Substitutions in a nanobody against a 2Fe-2S ferredoxin

The target, ferredoxin (2Fe-2S) from Aphanothecaceae: MSRTPKIDETFSVTLINEKRDLDKTILVSEREIILDIAEQEQLKLPYSCRAGACIDCLGKVVKGQVDQSEKALEFLKPDELKAGYVLLCACSPRSDCVIETHQAEELFGED

The starting nanobody, numbered sequentially along its chain: EVQLVESGGGLVQAGGSLRLSCAASGFTISDLYLTWYRQAPGKEREWVAAINSNGITAYADSVKGRFTISRDNSKNTVYLQMNSLKPEDTAVYYCNVVDLSLGGHVRYYWGQGTQVTVSS

Predicted starting complex, target first:
């Protein structure tokens, strides 16, 4: 008695950031974490907690859909979620997506 | 003028405690993301703790159980209570505030840092 394994759907995740000359497409399954696969592809994306509880890994979905962990959904505000903000260390794709990275860049607050 | 000013650092013996403050002026922190970082000489800046607008907190494994981040909105100030300090905690501590509410634009505010030195 064996179960037929479920075949995870794999999506194209395009990571972009103009200031860093980043435009890279990686293949991420619906069960994989985007940040983890980006690191396997040797992309240096920012992170700290890796648990959906800080904003260092902040990205912004431009096209497509992701699923974020319950902790990430609690950490970000509903309006920010609606605007497309995601925590790359705690999300997986649900469609082909385009995501802007480095949304929590370290900048001094000069005006 | 927008400012973040850290204070409360100093020299302390291992096992001791310090409370860092980060006071904001020129803007209100109540709906913003607040983070403490630290940087030791010759090392990269390290994330320490974060608190969101709803009071949800997170900590680096190296400080969990010893450090507590909190916010007092009436004083427009973020705190980092540091207990059971170790020489490895020696660093300049920075507070950071991130505002995501600006119509799709992210704004960052950084303080200038406060030195914490833990002697053995």
């Amino acid at each position: 008695m064996s179960r037929t394994p479920k075949i995870d759907e794999t999506f194209s995740v395009t990571l972009i950031n103009e200031k860093r000359d980043l435009d890279k497409t990686i293949l991420v399954s619906e069960r994989e974490i985007i940040l983890d696969i980006a690191e396997q592809e040797q992309l240096k994306l920012p992170y700290s907690c890796r648990a959906g509880a800080c904003i260092d890994c902040l990205g912004k979905v431009v096209k497509g859909q992701v699923d974020q962990s319950e902790k990430a959904l609690e950490f970000l505000k509903p309006d920010e979620l609606k605007a497309g903000y995601v925590l790359l260390c705690a999300c997986s794709p649900r469609s082909d997506c385009v995501i802007e990275t480095h949304q929590a860049e370290e900048l001094f607050g000069e005006d | 003028e927008v400012q973040l000013v850290e204070s409360g650092g100093g020299l302390v013996q291992a096992g001791g405690s310090l409370r860092l403050s980060c006071a904001a002026s020129g803007f209100t922190i109540s709906d913003l993301y607040l983070t403490w970082y630290r940087q030791a000489p010759g090392k990269e800046r390290e994330w320490v703790a974060a608190i969101n607008s709803n009071g949800i907190t997170a900590y680096a494994d190296s400080v969990k159980g010893r450090f507590t981040i909190s916010r007092d909105n009436s004083k427009n100030t973020v705190y980092l209570q540091m207990n059971s300090l170790k020489p490895e905690d020696t660093a300049v501590y920075y507070c950071n505030v991130v505002d995501l509410s600006l119509g799709g634009h992210v704004r960052y505010y950084w303080g200038q840092g406060t030195q914490v030195t833990v002697s053995s």

All structures and binding changes here are computed predictions, not measurements.

1. What does N54D+A58G do in the binder's CDR2? The variant is predicted to bind better and becomes the parent. Position 54 gives up a faint contact with the target's E74. Without its methyl group, position 58 only grazes the target's A53, while the binder's A50 now meets the target's C54. Glycine may let this surface settle closer, though this round cannot separate the substitutions.

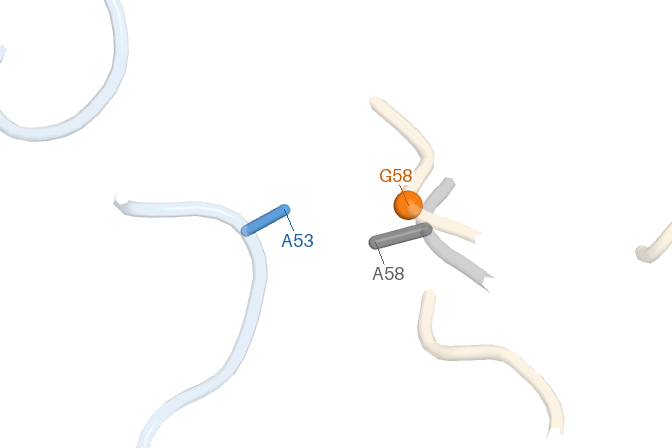
A58G beside the target's A53, with the old side chain in gray, the new in orange and target residues in blue. Dashes in these pictures mark polar contacts in a single prediction; the text counts only contacts that most of the models share.

2. How does L100D+V106A fare in CDR3? Predicted binding is worse, so the parent stays. L100 lay against the target's L58 and E80. Aspartate forms a salt bridge with the target's K77, but loses L58 and puts a negative charge near E80, probably a poor trade. Position 106 remains marginal, and the binder shifts, losing contacts with the target's C54 and E106.

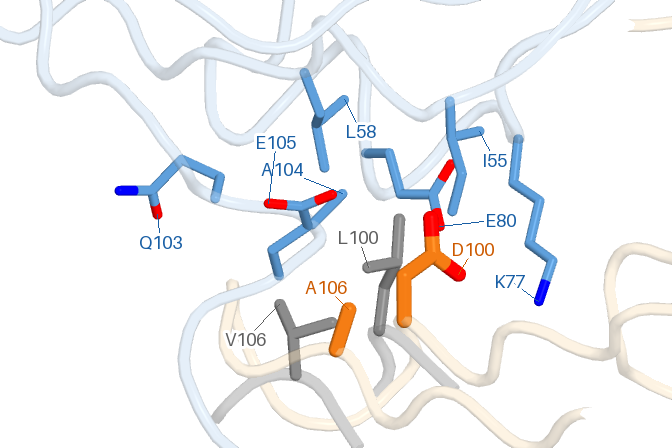
L100D+V106A among target residues including L58, K77, E80 and Q103.

3. What about N52F+T57V+V106T, across CDR2 and CDR3? It is predicted to bind far worse, with no reliable placement on the target. In the parent, N52 hydrogen-bonds to the backbone of the target's E74 and F75, T57 bonds through its backbone to the target's K71, and V106 brushes the target's Q103. Phenylalanine cannot make asparagine's side-chain bonds, making it a plausible but unproven cause.

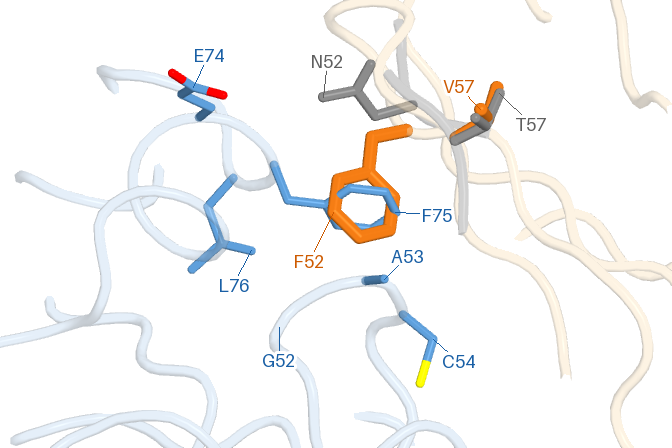
N52F+T57V laid onto the parent's pose, near the target's A53, E74 and F75.

4. What follows from two phenylalanines, Y33F+V106F? The model predicts far worse binding and cannot place the binder convincingly. Y33, in CDR1, nestles among the target's I55, F75, L76 and E80, hydrogen-bonding to E80 and the backbone of F75 and K77. Phenylalanine keeps the ring but lacks the hydroxyl for side-chain bonds. Added bulk at binder position 106 could also contribute.

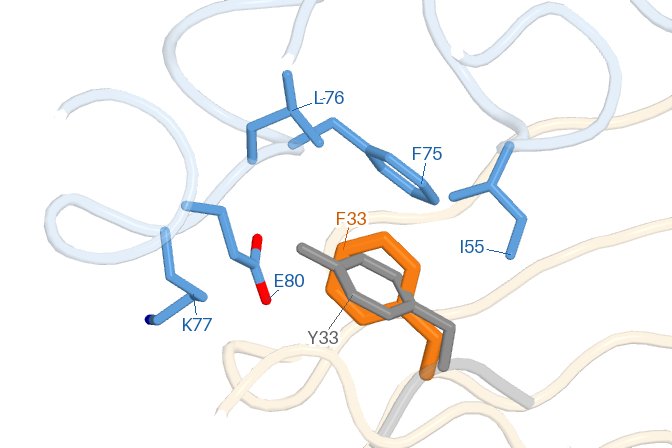
Y33F among the target's I55, F75, L76, K77 and E80.

5. How does I56R+V98A+Y108M compare? This combination is predicted to bind better and is carried forward. In CDR2, R56 keeps isoleucine's contacts with the target's E74 and F75 and adds a salt bridge to E74. In CDR3, A98 eases away from the target's I55, while M108 still touches the target's A104 without tyrosine's hydrogen bond. The binder's W110 reaches the target's E106, although its N52 and T57 each lose a bond. No single substitution can take the credit.

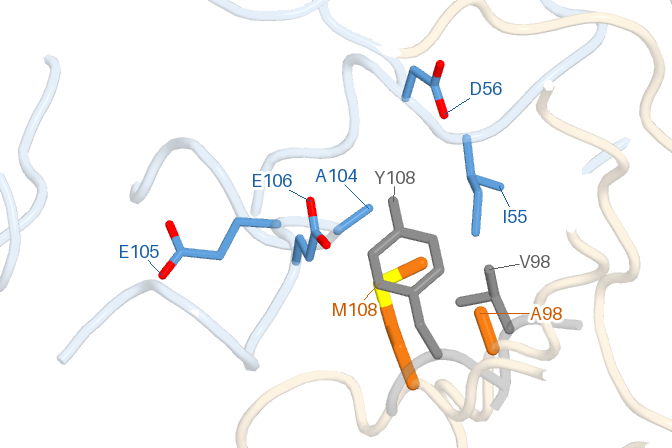
V98A and Y108M near the target's I55, A104 and E106.

6. What happens with Y33H+A50L+G104P, one substitution in each CDR? Predicted binding is far worse, with no dependable pose. Histidine is shorter than Y33 and may not reach the same partners. Leucine could crowd the spot where A50 meets the target's C54. Proline restricts the backbone where G104 hydrogen-bonded to the target's Y85. Any of these might be responsible.

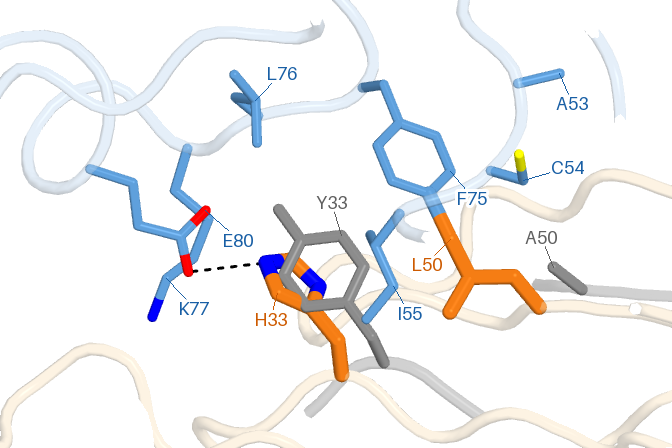
Y33H+A50L near the target's C54, I55, F75 and E80.

7. What is the effect of L32K+G103S, in CDR1 and CDR3? The pair is predicted to bind better and joins the parent. Neither position holds a steady contact with the target before or after, so contacts do not explain the gain. Altered loop shape or overall charge is possible.

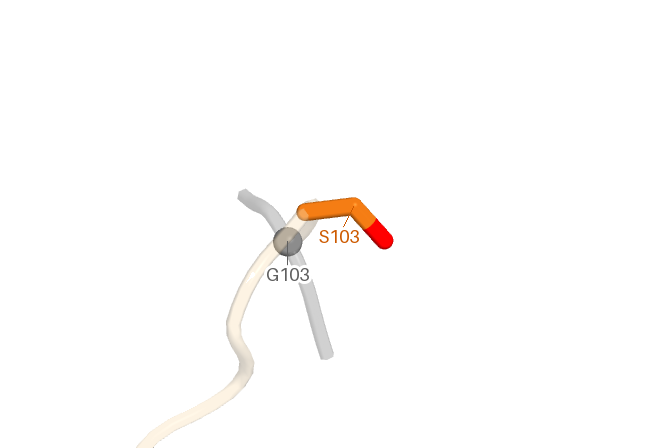
G103S, with no target residue close enough to draw.

8. What does A98L do on its own in CDR3? It is predicted to bind far worse. Leucine presses against the target's I55, which alanine only skimmed, but the binder's A50 loses the target's C54 and its S101 loses a backbone bond to the target's Y85. Room here seems limited: alanine and the earlier valine fit, whereas leucine may prop the surfaces apart.

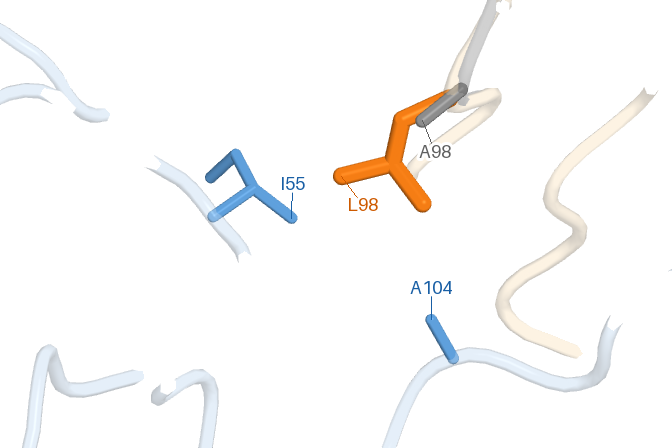
A98L beside the target's I55 and A104.

9. And R56N in CDR2? Predicted binding is about the same, and the parent keeps arginine. Asparagine gives up the salt bridge to the target's E74, but hydrogen-bonds to that residue's backbone and still touches the target's F75. The salt bridge therefore appears replaceable.

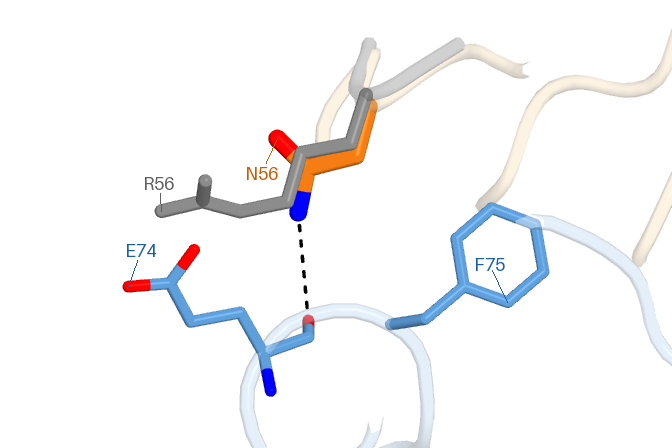
R56N beside the target's E74 and F75.

10. How does G58H fare in the same loop? The variant is predicted to bind far worse. Histidine touches the target's A53 and F75, where glycine hardly reached A53. Meanwhile, the binder's A50 loses the target's C54, and its R56 loses F75. The ring probably acts as a wedge, making local contacts at its neighbours' expense.

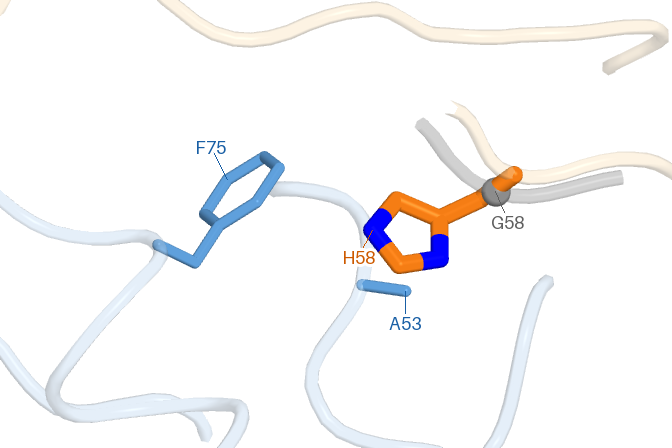
G58H beside the target's A53 and F75.

11. What comes of Y33S+R56Q+Y109K? Far worse binding is predicted, and no credible pose emerges. Serine is too short to replace Y33's ring against the target's I55, F75 and L76. Glutamine removes the charge that paired with the target's E74, and Y109 had no steady contact. Since binder position 56 tolerates neutral asparagine, Y33S is the likeliest cause.

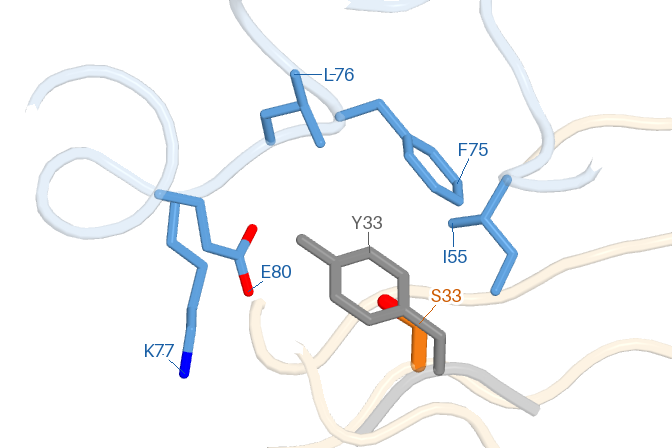
Y33S among the target's I55, F75, L76, K77 and E80.

12. What about R56K+R107L, in CDR2 and CDR3? The prediction is essentially unchanged, and neither is kept. Lysine lies against the target's E74 and F75 without the salt bridge, and binder position 107 still has no steady contact. The binder's N52 regains its bond to E74's backbone, and its M108 touches the target's L107. Again, arginine seems optional at position 56.

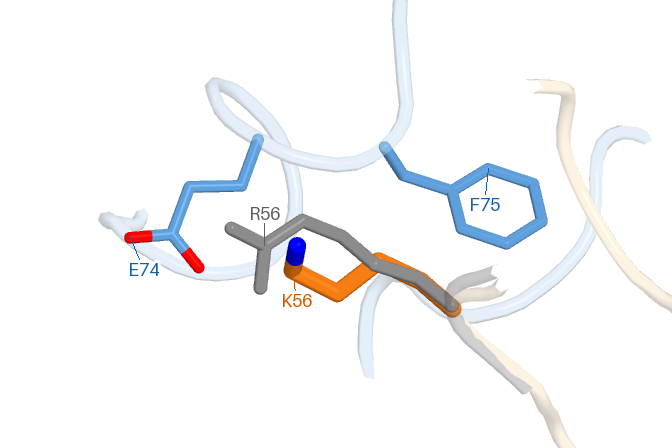
R56K beside the target's E74 and F75.

13. What does N52I alone do in CDR2? It is predicted to bind far worse, leaving the binder without a trustworthy placement. N52 rested against the target's F75 and hydrogen-bonded to its backbone. Isoleucine is similar in size, but branched and nonpolar. This isolated substitution suggests that the site needs asparagine's amide, its shape or both.

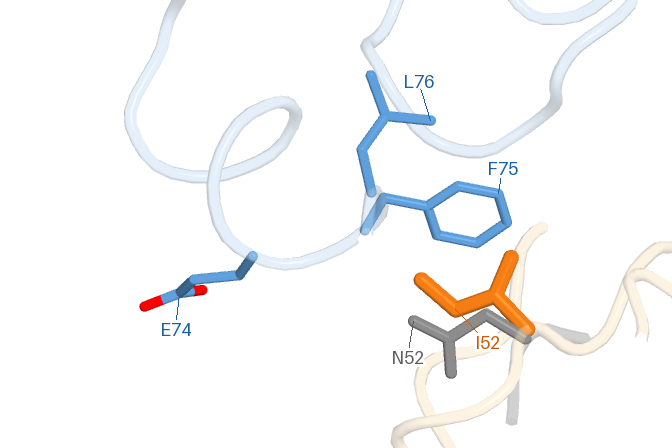
N52I laid onto the parent's pose, beside the target's E74, F75 and L76.

14. How does S101T compare in CDR3? Predicted binding hardly moves, so serine stays. Both residues hydrogen-bond to the target's Y85 through their own backbone, which may explain why an extra methyl group matters little. The binder's W110 loses the target's E106 at no evident cost.

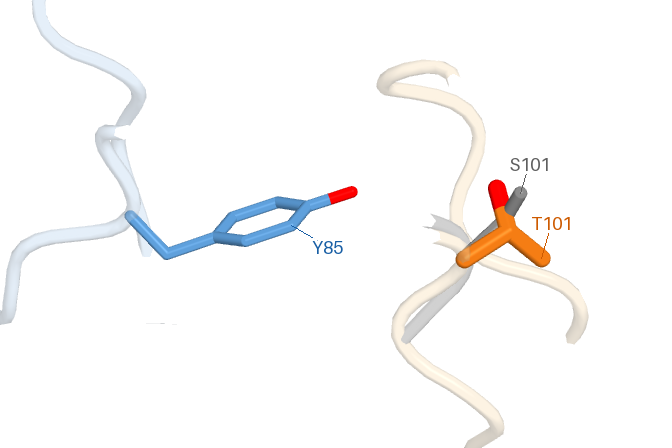
S101T beside the target's Y85.

15. What follows from I51T+L102G, in CDR2 and CDR3? It is predicted to bind about as well as the parent and is not adopted. Position 51 grazes the target's F75 either way. Glycine drops L102's contacts with the target's D79 and E80, and the binder's S101 loses its bond to the target's Y85. These contacts appear dispensable, at least in this combination.

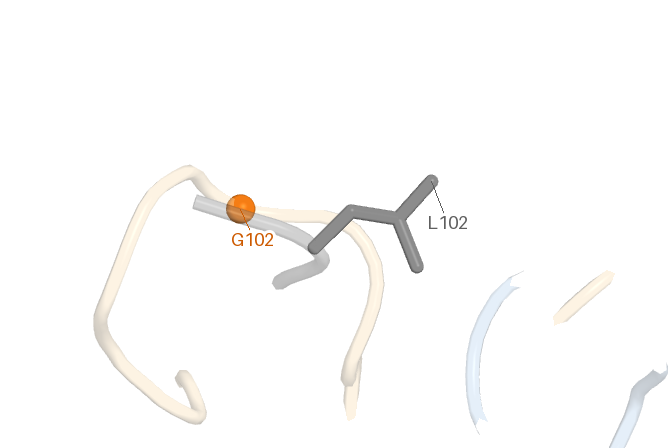
L102G with the parent laid onto the variant's pose and no target residue close enough to draw.

16. What happens with N52K+D54Y+L100I? Predicted binding falls far below the parent's, with no reliable pose. Long, charged lysine replaces the amide bonded to the backbone of the target's F75. Tyrosine adds bulk near the target's E74, and isoleucine reshapes the side chain touching the target's L58, E80 and Y85. Round 13 points toward N52K without clearing the others.

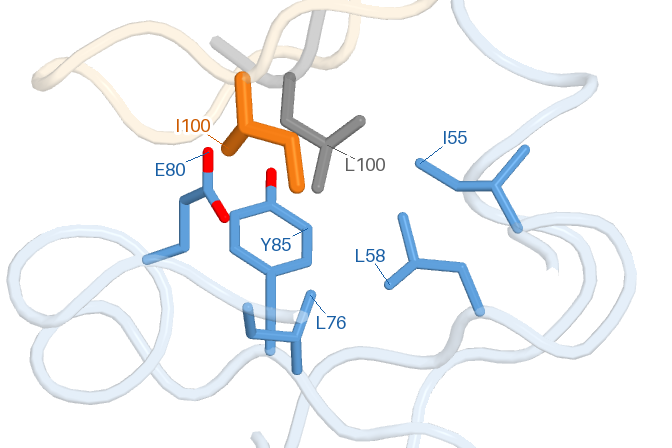
L100I among the target's I55, L58, L76, E80 and Y85.

17. What does G58A, a return to the starting residue, do? It is predicted to bind worse, so glycine remains. The methyl group restores contact with the target's A53, but the binder's A50 again loses the target's C54. Alanine costs less than histidine did, suggesting a penalty that grows with size and supporting a role for A58G in round 1.

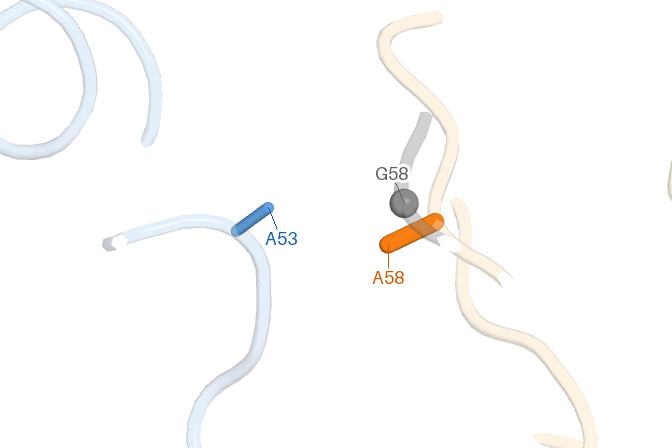
G58A beside the target's A53.

18. How does L34G fare in CDR1? The variant is predicted to bind better and becomes the parent. Neither residue contacts the target steadily. Elsewhere, the binder's N52 regains its bond to the backbone of the target's E74, and its W110 moves from the target's E106 to L107. The effect seems indirect, perhaps an adjustment around neighbouring Y33. Position 34 usually faces a nanobody's core, so glycine could cost folding stability.

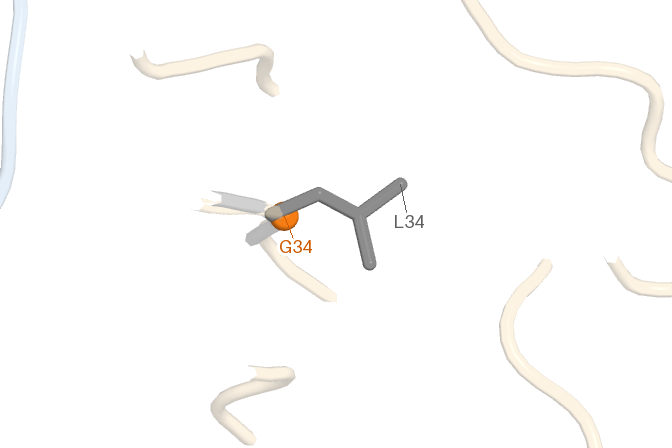
L34G, with no target residue close enough to draw.

19. What about Y33S+T57G+G104T? It is predicted to bind far worse, with no convincing placement, and the parent stands. The binder's T57 only brushed the target's A53, and its G104 only brushed the target's K60 and Y85. Losing Y33's ring and its reach to the target's E80 is the likeliest explanation, although moving glycines can also alter loop shape.

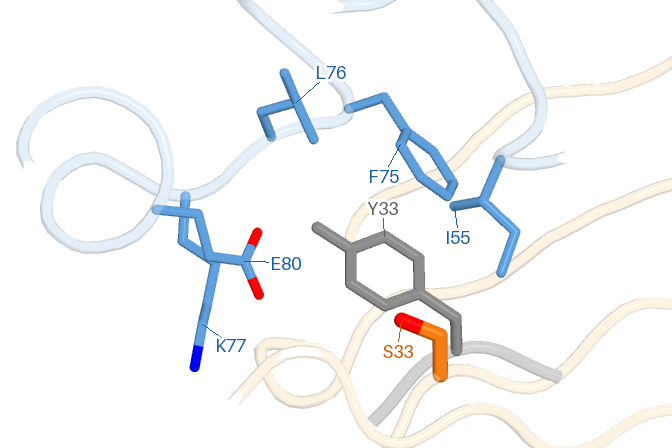
Y33S in this variant, near the target's I55, F75, L76, K77 and E80.

The best design comes from round 18 and carries L32K+L34G+N54D+I56R+A58G+V98A+G103S+Y108M. It is predicted to bind far better than the starting nanobody, with a confidently modelled interface.

Its sequence: EVQLVESGGGLVQAGGSLRLSCAASGFTISDKYGTWYRQAPGKEREWVAAINSDGRTGYADSVKGRFTISRDNSKNTVYLQMNSLKPEDTAVYYCNVADLSLSGHVRMYWGQGTQVTVSS

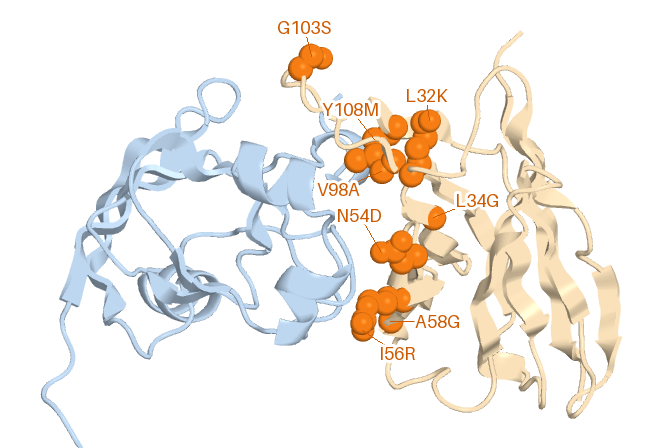
The final complex, with the target in pale blue, the binder in pale orange and side chains that differ from the start as orange spheres.

What does this target want from a binder? The predictions favor tyrosine at binder position 33 and asparagine at 52, which together hydrogen-bond to the backbone of the target's E74, F75 and K77, with tyrosine also covering I55 and reaching E80. Every variant replacing either is predicted to bind far worse, although only N52I was tested alone. The binder's framework Y37 and W47 meet the target's D56 and its S48, C49 and C54, respectively, but were never varied.

Around these, the predictions favor small residues: glycine at binder position 58 and alanine at 98, with A50 resting against the target's C54. Binder position 56 accepts arginine, lysine or asparagine beside the target's E74 and F75. Leucine at 100 appears suited to the target's L58 and Y85, while the binder's M108 and W110 cover the target's L107. Away from the interface, the model also prefers G34 and the K32 and S103 pair.

The predictions argue against bulk at binder positions 58 and 98 and, less certainly, against a negative charge at 100 beside the target's E80. A new contact is a poor bargain when it displaces those around it.